How can a small helical protein cover a greasy patch while also satisfying the charged and polar groups around its rim? That is the problem posed by this site on the HTH-type transcriptional regulator SinR. Every structure and binding outcome here comes from prediction rather than experiment.

Target sequence: MIGDVLKKTRAIYGYKATEMSSMLGISNSYLSEIENNKKQPSLELLQRYSEILGVRLSSLILLSENLEDATKRNKSQEFIKKMMLGLINSMSKDKGAFDESE

Starting binder: SELEEQLAALYALLKFLQKLMKKIKKKIAALEKFPGNKKAEKEKEQGIRSYELAEDLEIIIRAAIKRVKKEIAASQ

Predicted starting complex, target first:
Amino acid sequence: MIGDVLKKTRAIYGYKATEMSSMLGISNSYLSEIENNKKQPSLELLQRYSEILGVRLSSLILLSENLEDATKRNKSQEFIKKMMLGLINSMSKDKGAFDESE
Amino acid sequence: SELEEQLAALYALLKFLQKLMKKIKKKIAALEKFPGNKKAEKEKEQGIRSYELAEDLEIIIRAAIKRVKKEIAASQ
Repeated sequence: MIGDVLKKTRAIYGYKATEMSSMLGISNSYLSEIENNKKQPSLELLQRYSEILGVRLSSLILLSENLEDATKRNKSQEFIKKMMLGLINSMSKDKGAFDESE
Repeated sequence: SELEEQLAALYALLKFLQKLMKKIKKKIAALEKFPGNKKAEKEKEQGIRSYELAEDLEIIIRAAIKRVKKEIAASQ
């Protein structure tokens, strides 16, 4: 789900939820609902998220996809996607980066 | 230490990725020699997508390196 990818990637960058919600221009509770998959983010919000992280929106969407959909995928893209997911999961798991502290 | 080992692993990953990116770029350049060839144009498009994804992975790796360096500095 896209919320998990957003939360874990934020954790890698070390942004607190309050910092990210401030940069996005949304409430902390709304960000929490998005990151916990309780609400779907708009395309505009995802674009702002990607801009803050400095990555393409298409990369965030690709990471959130369950499985490649239709036709044959480029093996390099799948390899790089696996590297990204491995990094995100490894780094976010090692720290309590999900916790807010001020 | 565990943080220093993690940092070394991130730098190794970054170097590996940069070598992969160079390989992808060389493949794109080779495919440009066959304009109008539909197979070559499709492979070139896929290579460009791979390169763009790798660029974004590099950004994420560098963000992770920055965070780990900050944690090491805080522990000293």

The 76-residue binder lays its second helix across the site, with support from its first. Each mutant is built on and compared with the working design, the best so far.

What do Q46D and R49A do in the second helix? Binder Q46 rests on target N74 and makes a backbone hydrogen bond with Q77, which binder R49 only grazes. Predicted binding is stronger, and both changes are kept. D46 makes its backbone hydrogen bond with N74 instead, A49 has little contact, and binder I60 gains target V55. Neither change can be credited alone.

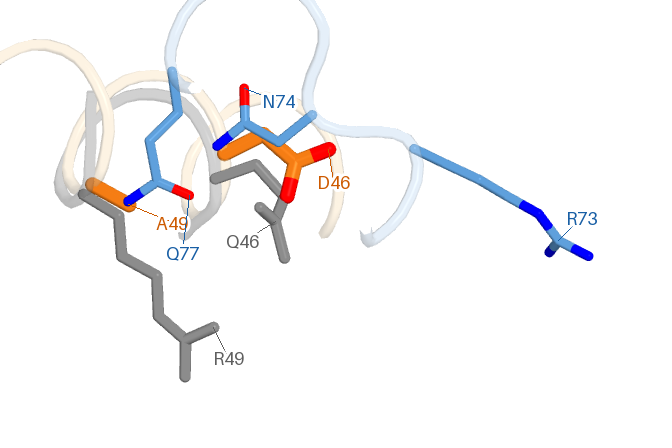
Q46D and R49A near target N74 and Q77, with old side chains gray, new ones orange and target residues blue. Throughout, dashed lines are the polar contacts of just the one model drawn; the description keeps to bonds found in a majority of the models.

How does I60F fare, given that the isoleucine sits against target I12, Y13, V55 and M84? It strengthens predicted binding and joins the working design. The ring keeps those partners and adds T9, while binder A64 and R67 pick up target M91. The larger side chain probably fills this nonpolar hollow more fully.

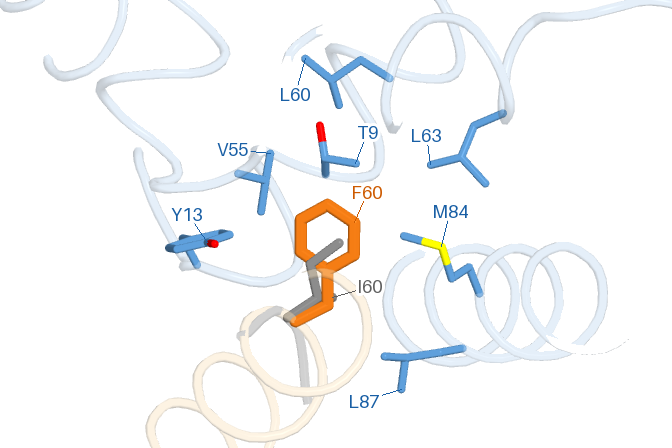
I60F among target T9, Y13, V55 and M84.

And I61V, where the isoleucine just brushes target L87? Predicted binding is about the same, so I61 stays. Valine brushes L87 too, suggesting that the missing carbon contributes little.

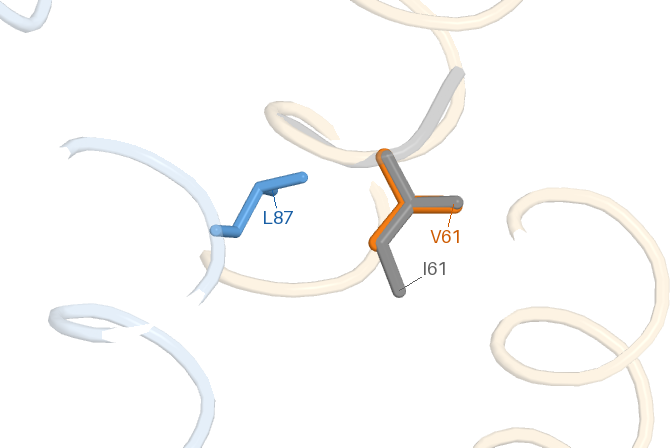
I61V beside target L87.

What follows from S50A with D56Q? Binder S50 hydrogen-bonds to target N74, S76 and the Q77 backbone. Binder D56 forms a salt bridge with target R56 and hydrogen-bonds to its backbone and to S59. Predicted binding is far weaker, and no reliable complex emerges. Removing both a hydroxyl and a charge plausibly disrupts two polar anchors.

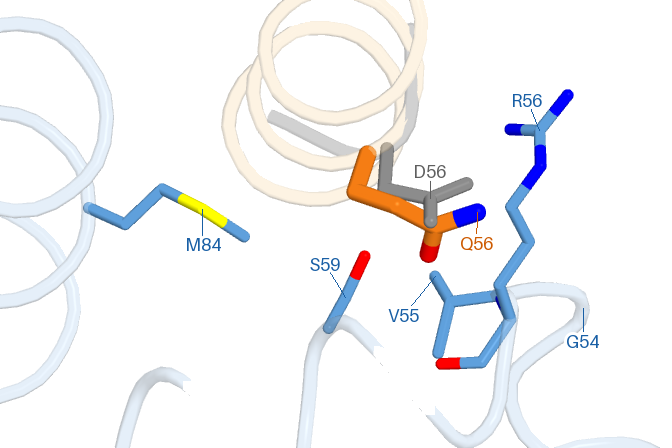
D56Q overlaid on the working design's pose, near target R56 and S59.

What about D46V alone, replacing the aspartate that contacts target N74? The mutant is predicted to bind much more weakly. Valine still touches N74, but the backbone hydrogen bond disappears, as do binder S50's bonds to target N74 and Q77. A polar residue at 46 seems to help hold this network in place.

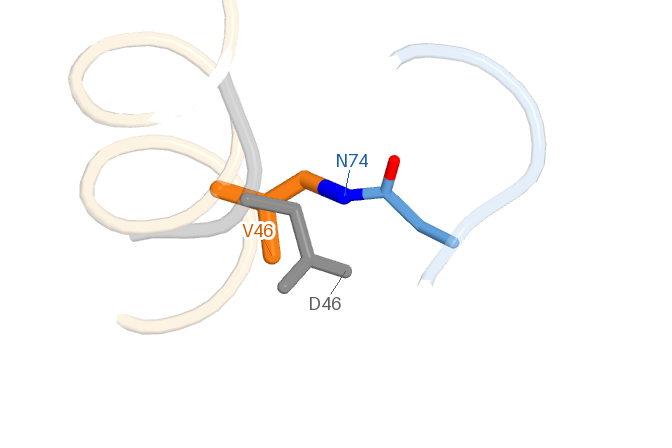
D46V next to target N74.

In the first helix, binder L10 only skims target L87, so what does L10S do? Predicted binding weakens. Serine lightly meets target M91, and binder F60 loses target I12. Leucine may help support the binder's own helices, though the contacts do not establish this.

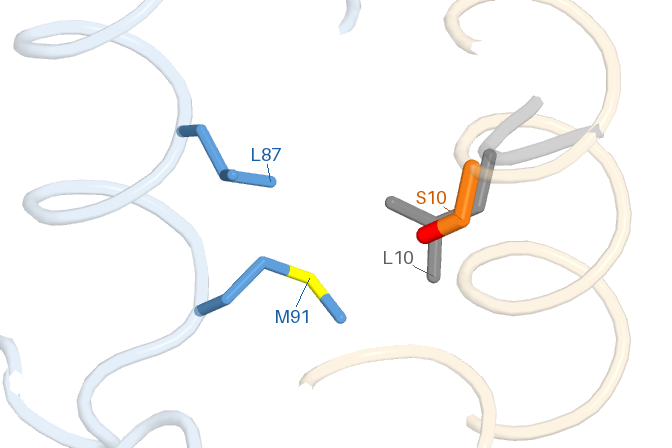
L10S near target L87 and M91.

What if that leucine takes the change L10Y, while E71V replaces a glutamate salt-bridged to target K95? Binding is predicted to be far weaker. Tyrosine meets target M91 and hydrogen-bonds to D94, but the salt bridge goes, along with the backbone bond between binder D46 and target N74. The gains apparently fail to repay the losses.

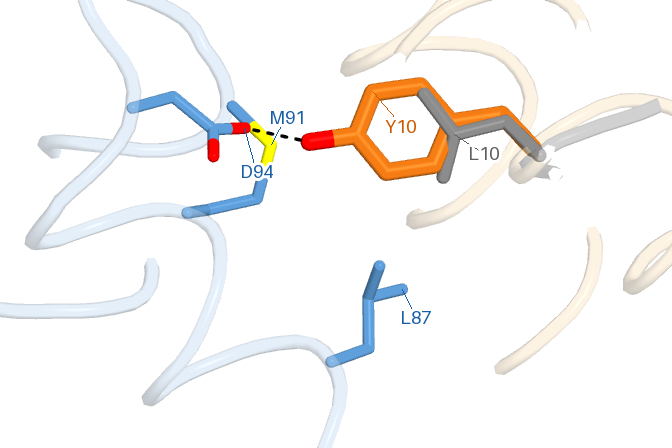
L10Y with target L87, M91 and D94.

How do D56Y and A63I work out? The aspartate pairs with target R56, and the alanine lies against target Y13. Predicted binding is much weaker, with no trustworthy placement of the binder. Tyrosine cannot supply the negative charge, and isoleucine may crowd Y13; either could be responsible.

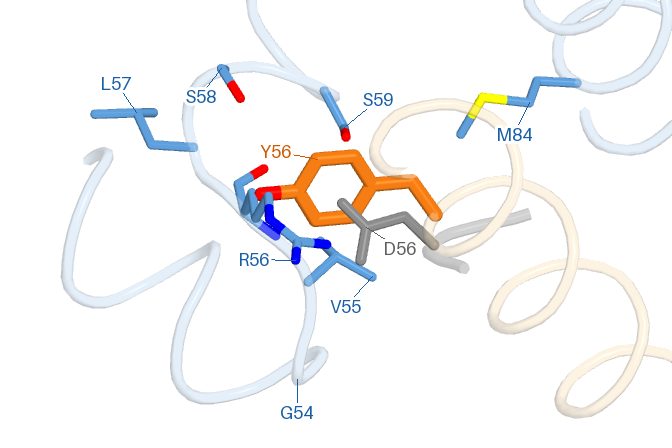
D56Y superimposed on the working design's pose, beside target V55, R56 and S59.

What comes of combining L10F, I59A and A64L? The original residues respectively graze target L87, lean on V55 and meet M91. This mutant has far weaker predicted binding, and its pose is too uncertain to read. Added bulk near M91 or lost packing at V55 might contribute.

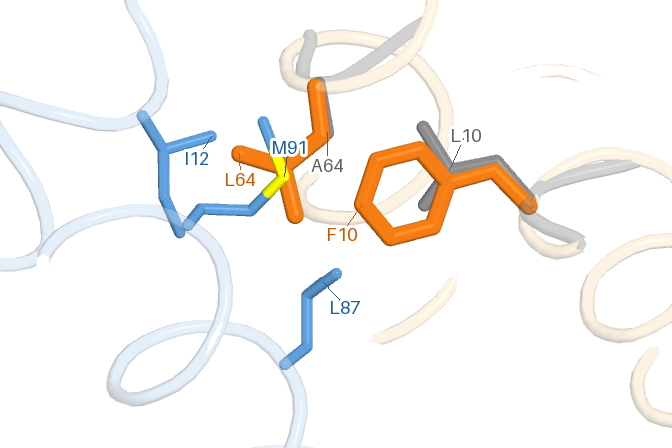
A64L and L10F placed on the working design's pose, near target I12, L87 and M91.

Where do F16E, A49R and D56S lead? Binder F16 covers target F79 and M83, A49 hardly reaches the target, and D56 holds target R56 and S59. Predicted binding weakens sharply. E16 has no stable contact, R49 only grazes target Q77, and S56 keeps a bond to S59 but loses R56. The lost aromatic packing and salt bridge are both likely costs.

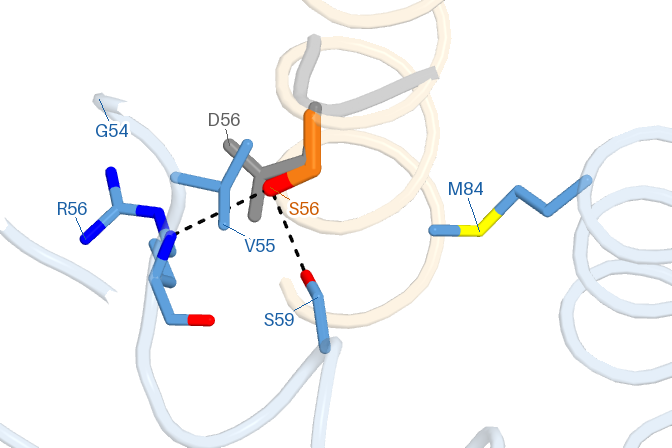
D56S facing target V55, R56 and S59.

What happens with L20I and A64L, where the leucine touches target F79 and I80 and the alanine touches M91? Modelled binding is much weaker. I20 loses I80, and although L64 adds target L87, binder R67 loses its bond to the M91 backbone. Poorer fit at either position could explain it.

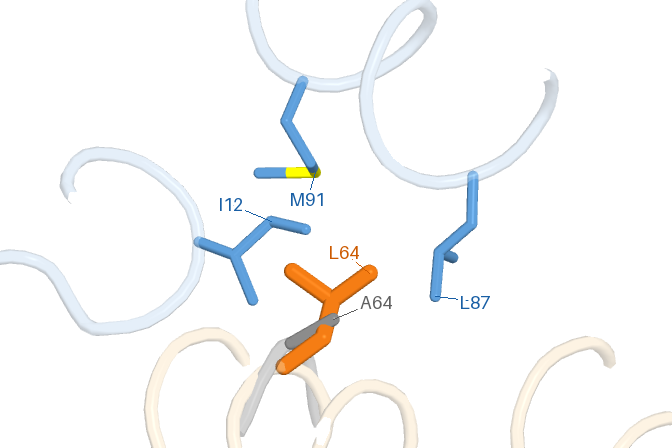
A64L among target I12, L87 and M91.

How does the binder respond to L53A with A63S? Its L53 nestles among target S59, L62, Q77, I80, K81 and M84, while its A63 meets target Y13. Predicted binding is far weaker, leaving no dependable pose. Shortening such an enclosed leucine probably opens a cavity, though the serine may share the blame.

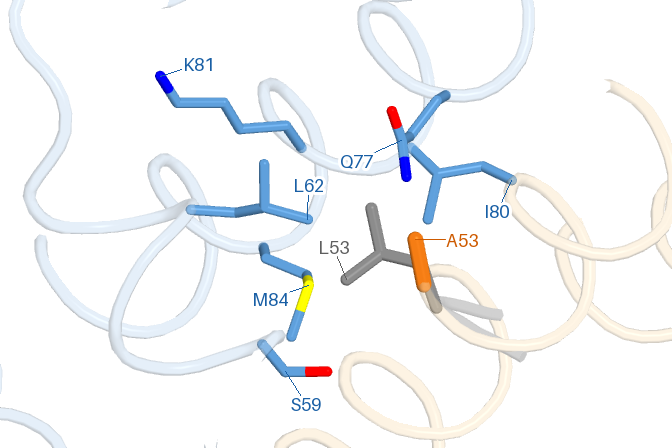
L53A laid over the working design's pose, amid target L62, I80 and M84.

What is the effect of L31N, I59T and R67L? Binder L31 has no lasting contact, and I59 touches target V55. Binder R67 bonds to the backbones of target A11 and M91 and lies along K95 and F98. Predicted binding is essentially unchanged, and the working design stands. T59 keeps V55, while L67 settles against target I12, G14 and K95, perhaps offsetting the lost hydrogen bonds.

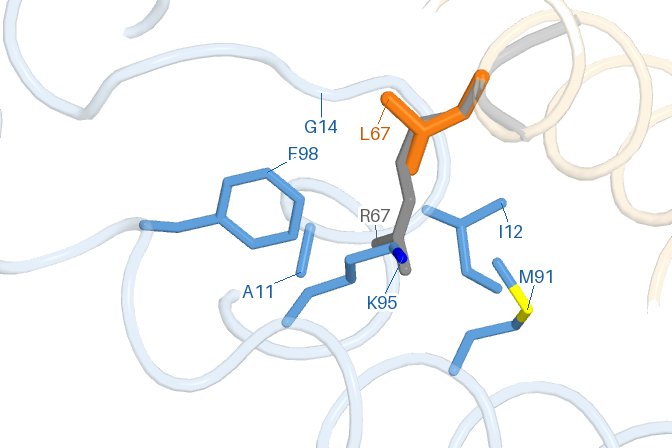
R67L near target A11, I12, G14, M91 and K95.

And L10I, A49S and L57A together? The first two positions scarcely touch the target, whereas binder L57 presses on target I80, M83 and M84. The prediction is much weaker binding. I10 remains marginal and S49 gains a hydrogen bond to target Q77, but A57 retains only M84. Uncovering the greasy patch is a likely cause, though it is not tested separately.

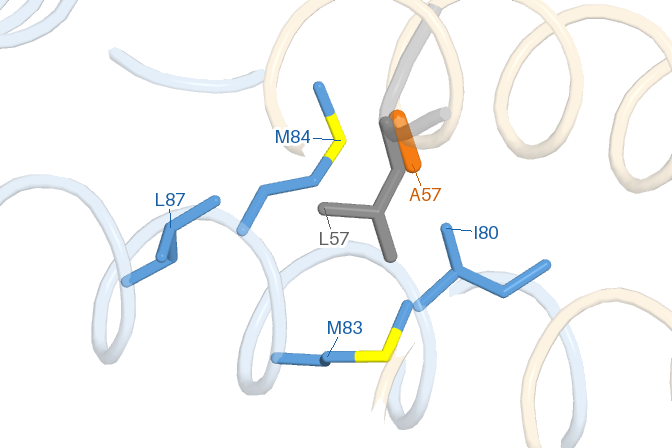
L57A opposite target I80, M83, M84 and L87.

What does A64M do by itself, at the alanine facing target M91? It greatly weakens predicted binding. Methionine reaches target I12 and L87 as well, yet farther along the helix binder S50 loses target S76 and its Q77 backbone bond. Bulk here may lever the helix out of position.

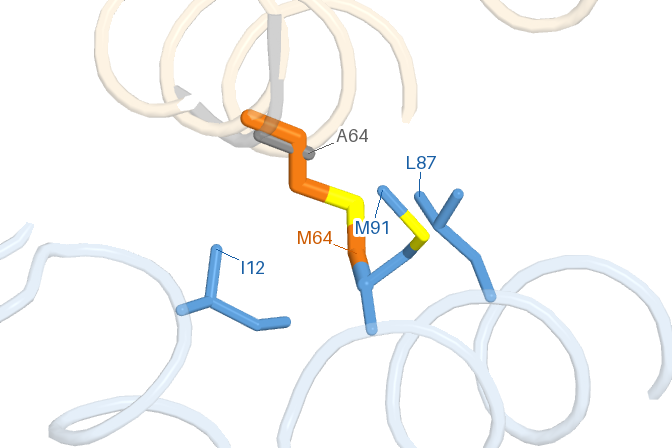
A64M beside target I12, L87 and M91.

How do I24F, L57F and I59T compare? Binder I24 just reaches target S76 and I80, L57 covers target I80, M83 and M84, and I59 meets target V55. Predicted binding is stronger, and all three enter the working design. F24 now rests firmly on S76 and I80, F57 adds target L87, and T59 keeps V55. Binder F60 trades target I12 for L63 and I88. Fuller aromatic packing is a plausible reason, but no change is isolated.

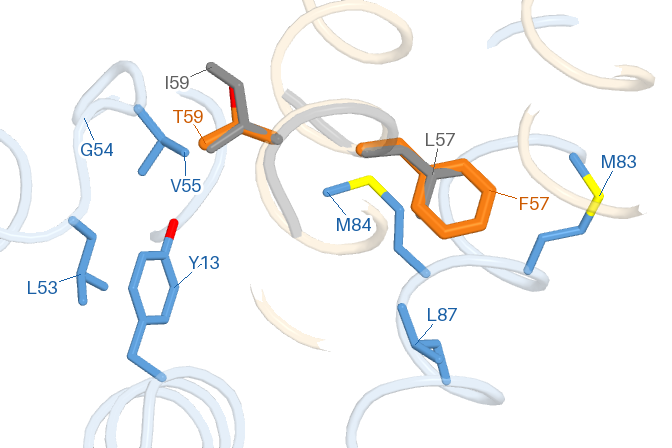
L57F and I59T with target V55, M83, M84 and L87.

What of A49I and E52D? The alanine skims target N74 and Q77, and the glutamate lies against target R56 with a backbone hydrogen bond. Predicted binding comes out weaker. I49 gains packing on Q77 and D52 adds a salt bridge to R56, but binder D46 and S50 lose their hydrogen bonds to N74. That network may be worth more than the additions.

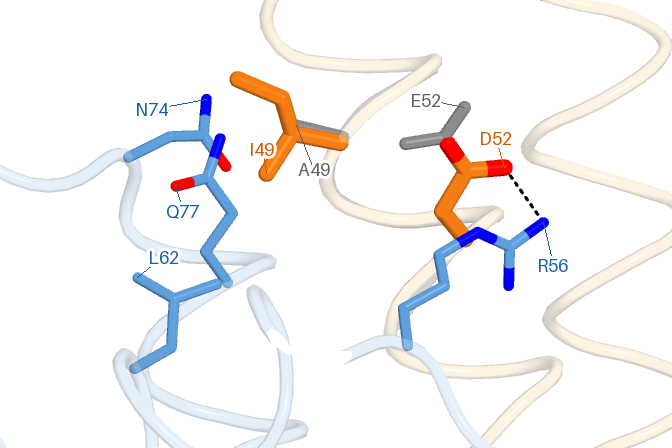
E52D and A49I near target R56, N74 and Q77.

What does F57R do where the ring spans target I80, M83, M84 and L87? Predicted binding becomes far weaker, with no convincing bound arrangement. Arginine probably pays heavily for burying a charge among nonpolar side chains.

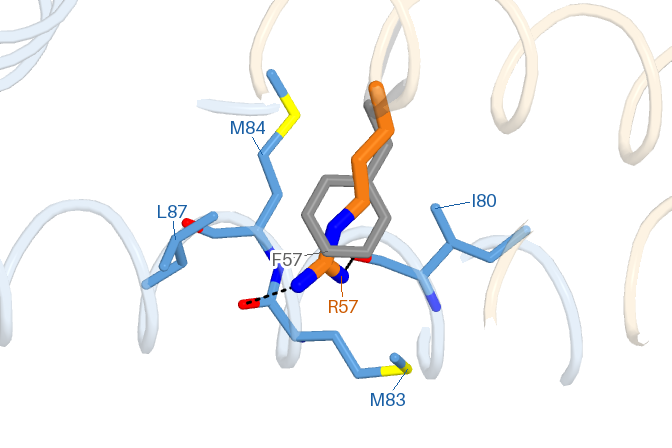
F57R against target I80, M83, M84 and L87.

The best design carries I24F, Q46D, R49A, L57F, I59T and I60F, and its predicted binding is far stronger than the starting binder's.

Final sequence: SELEEQLAALYALLKFLQKLMKKFKKKIAALEKFPGNKKAEKEKEDGIASYELAEDFETFIRAAIKRVKKEIAASQ

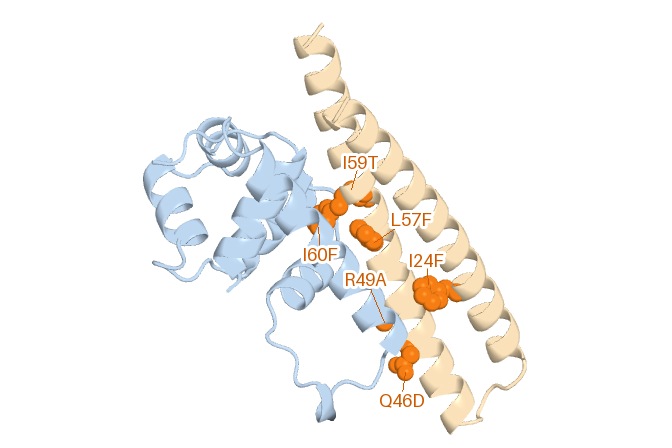
The final complex, with the target pale blue, the binder pale orange and changed side chains as orange spheres.

The predictions favor a binder with a broad nonpolar center: L53, F57 and F60 over the target surface around M84, with F16, L20 and F24 covering the target's F79 and I80 region. At the rim they favor binder D56 for target R56 and S59, and small polar residues, D46 and S50, for target N74. Binder positions 59 and 67 appear more tolerant, while leucine is best left at 10 and alanine at 64. They argue against charge at 57, bulk at 64 and probably shrinking 53 or 57, and against any new contact that costs the hydrogen bonds around target N74.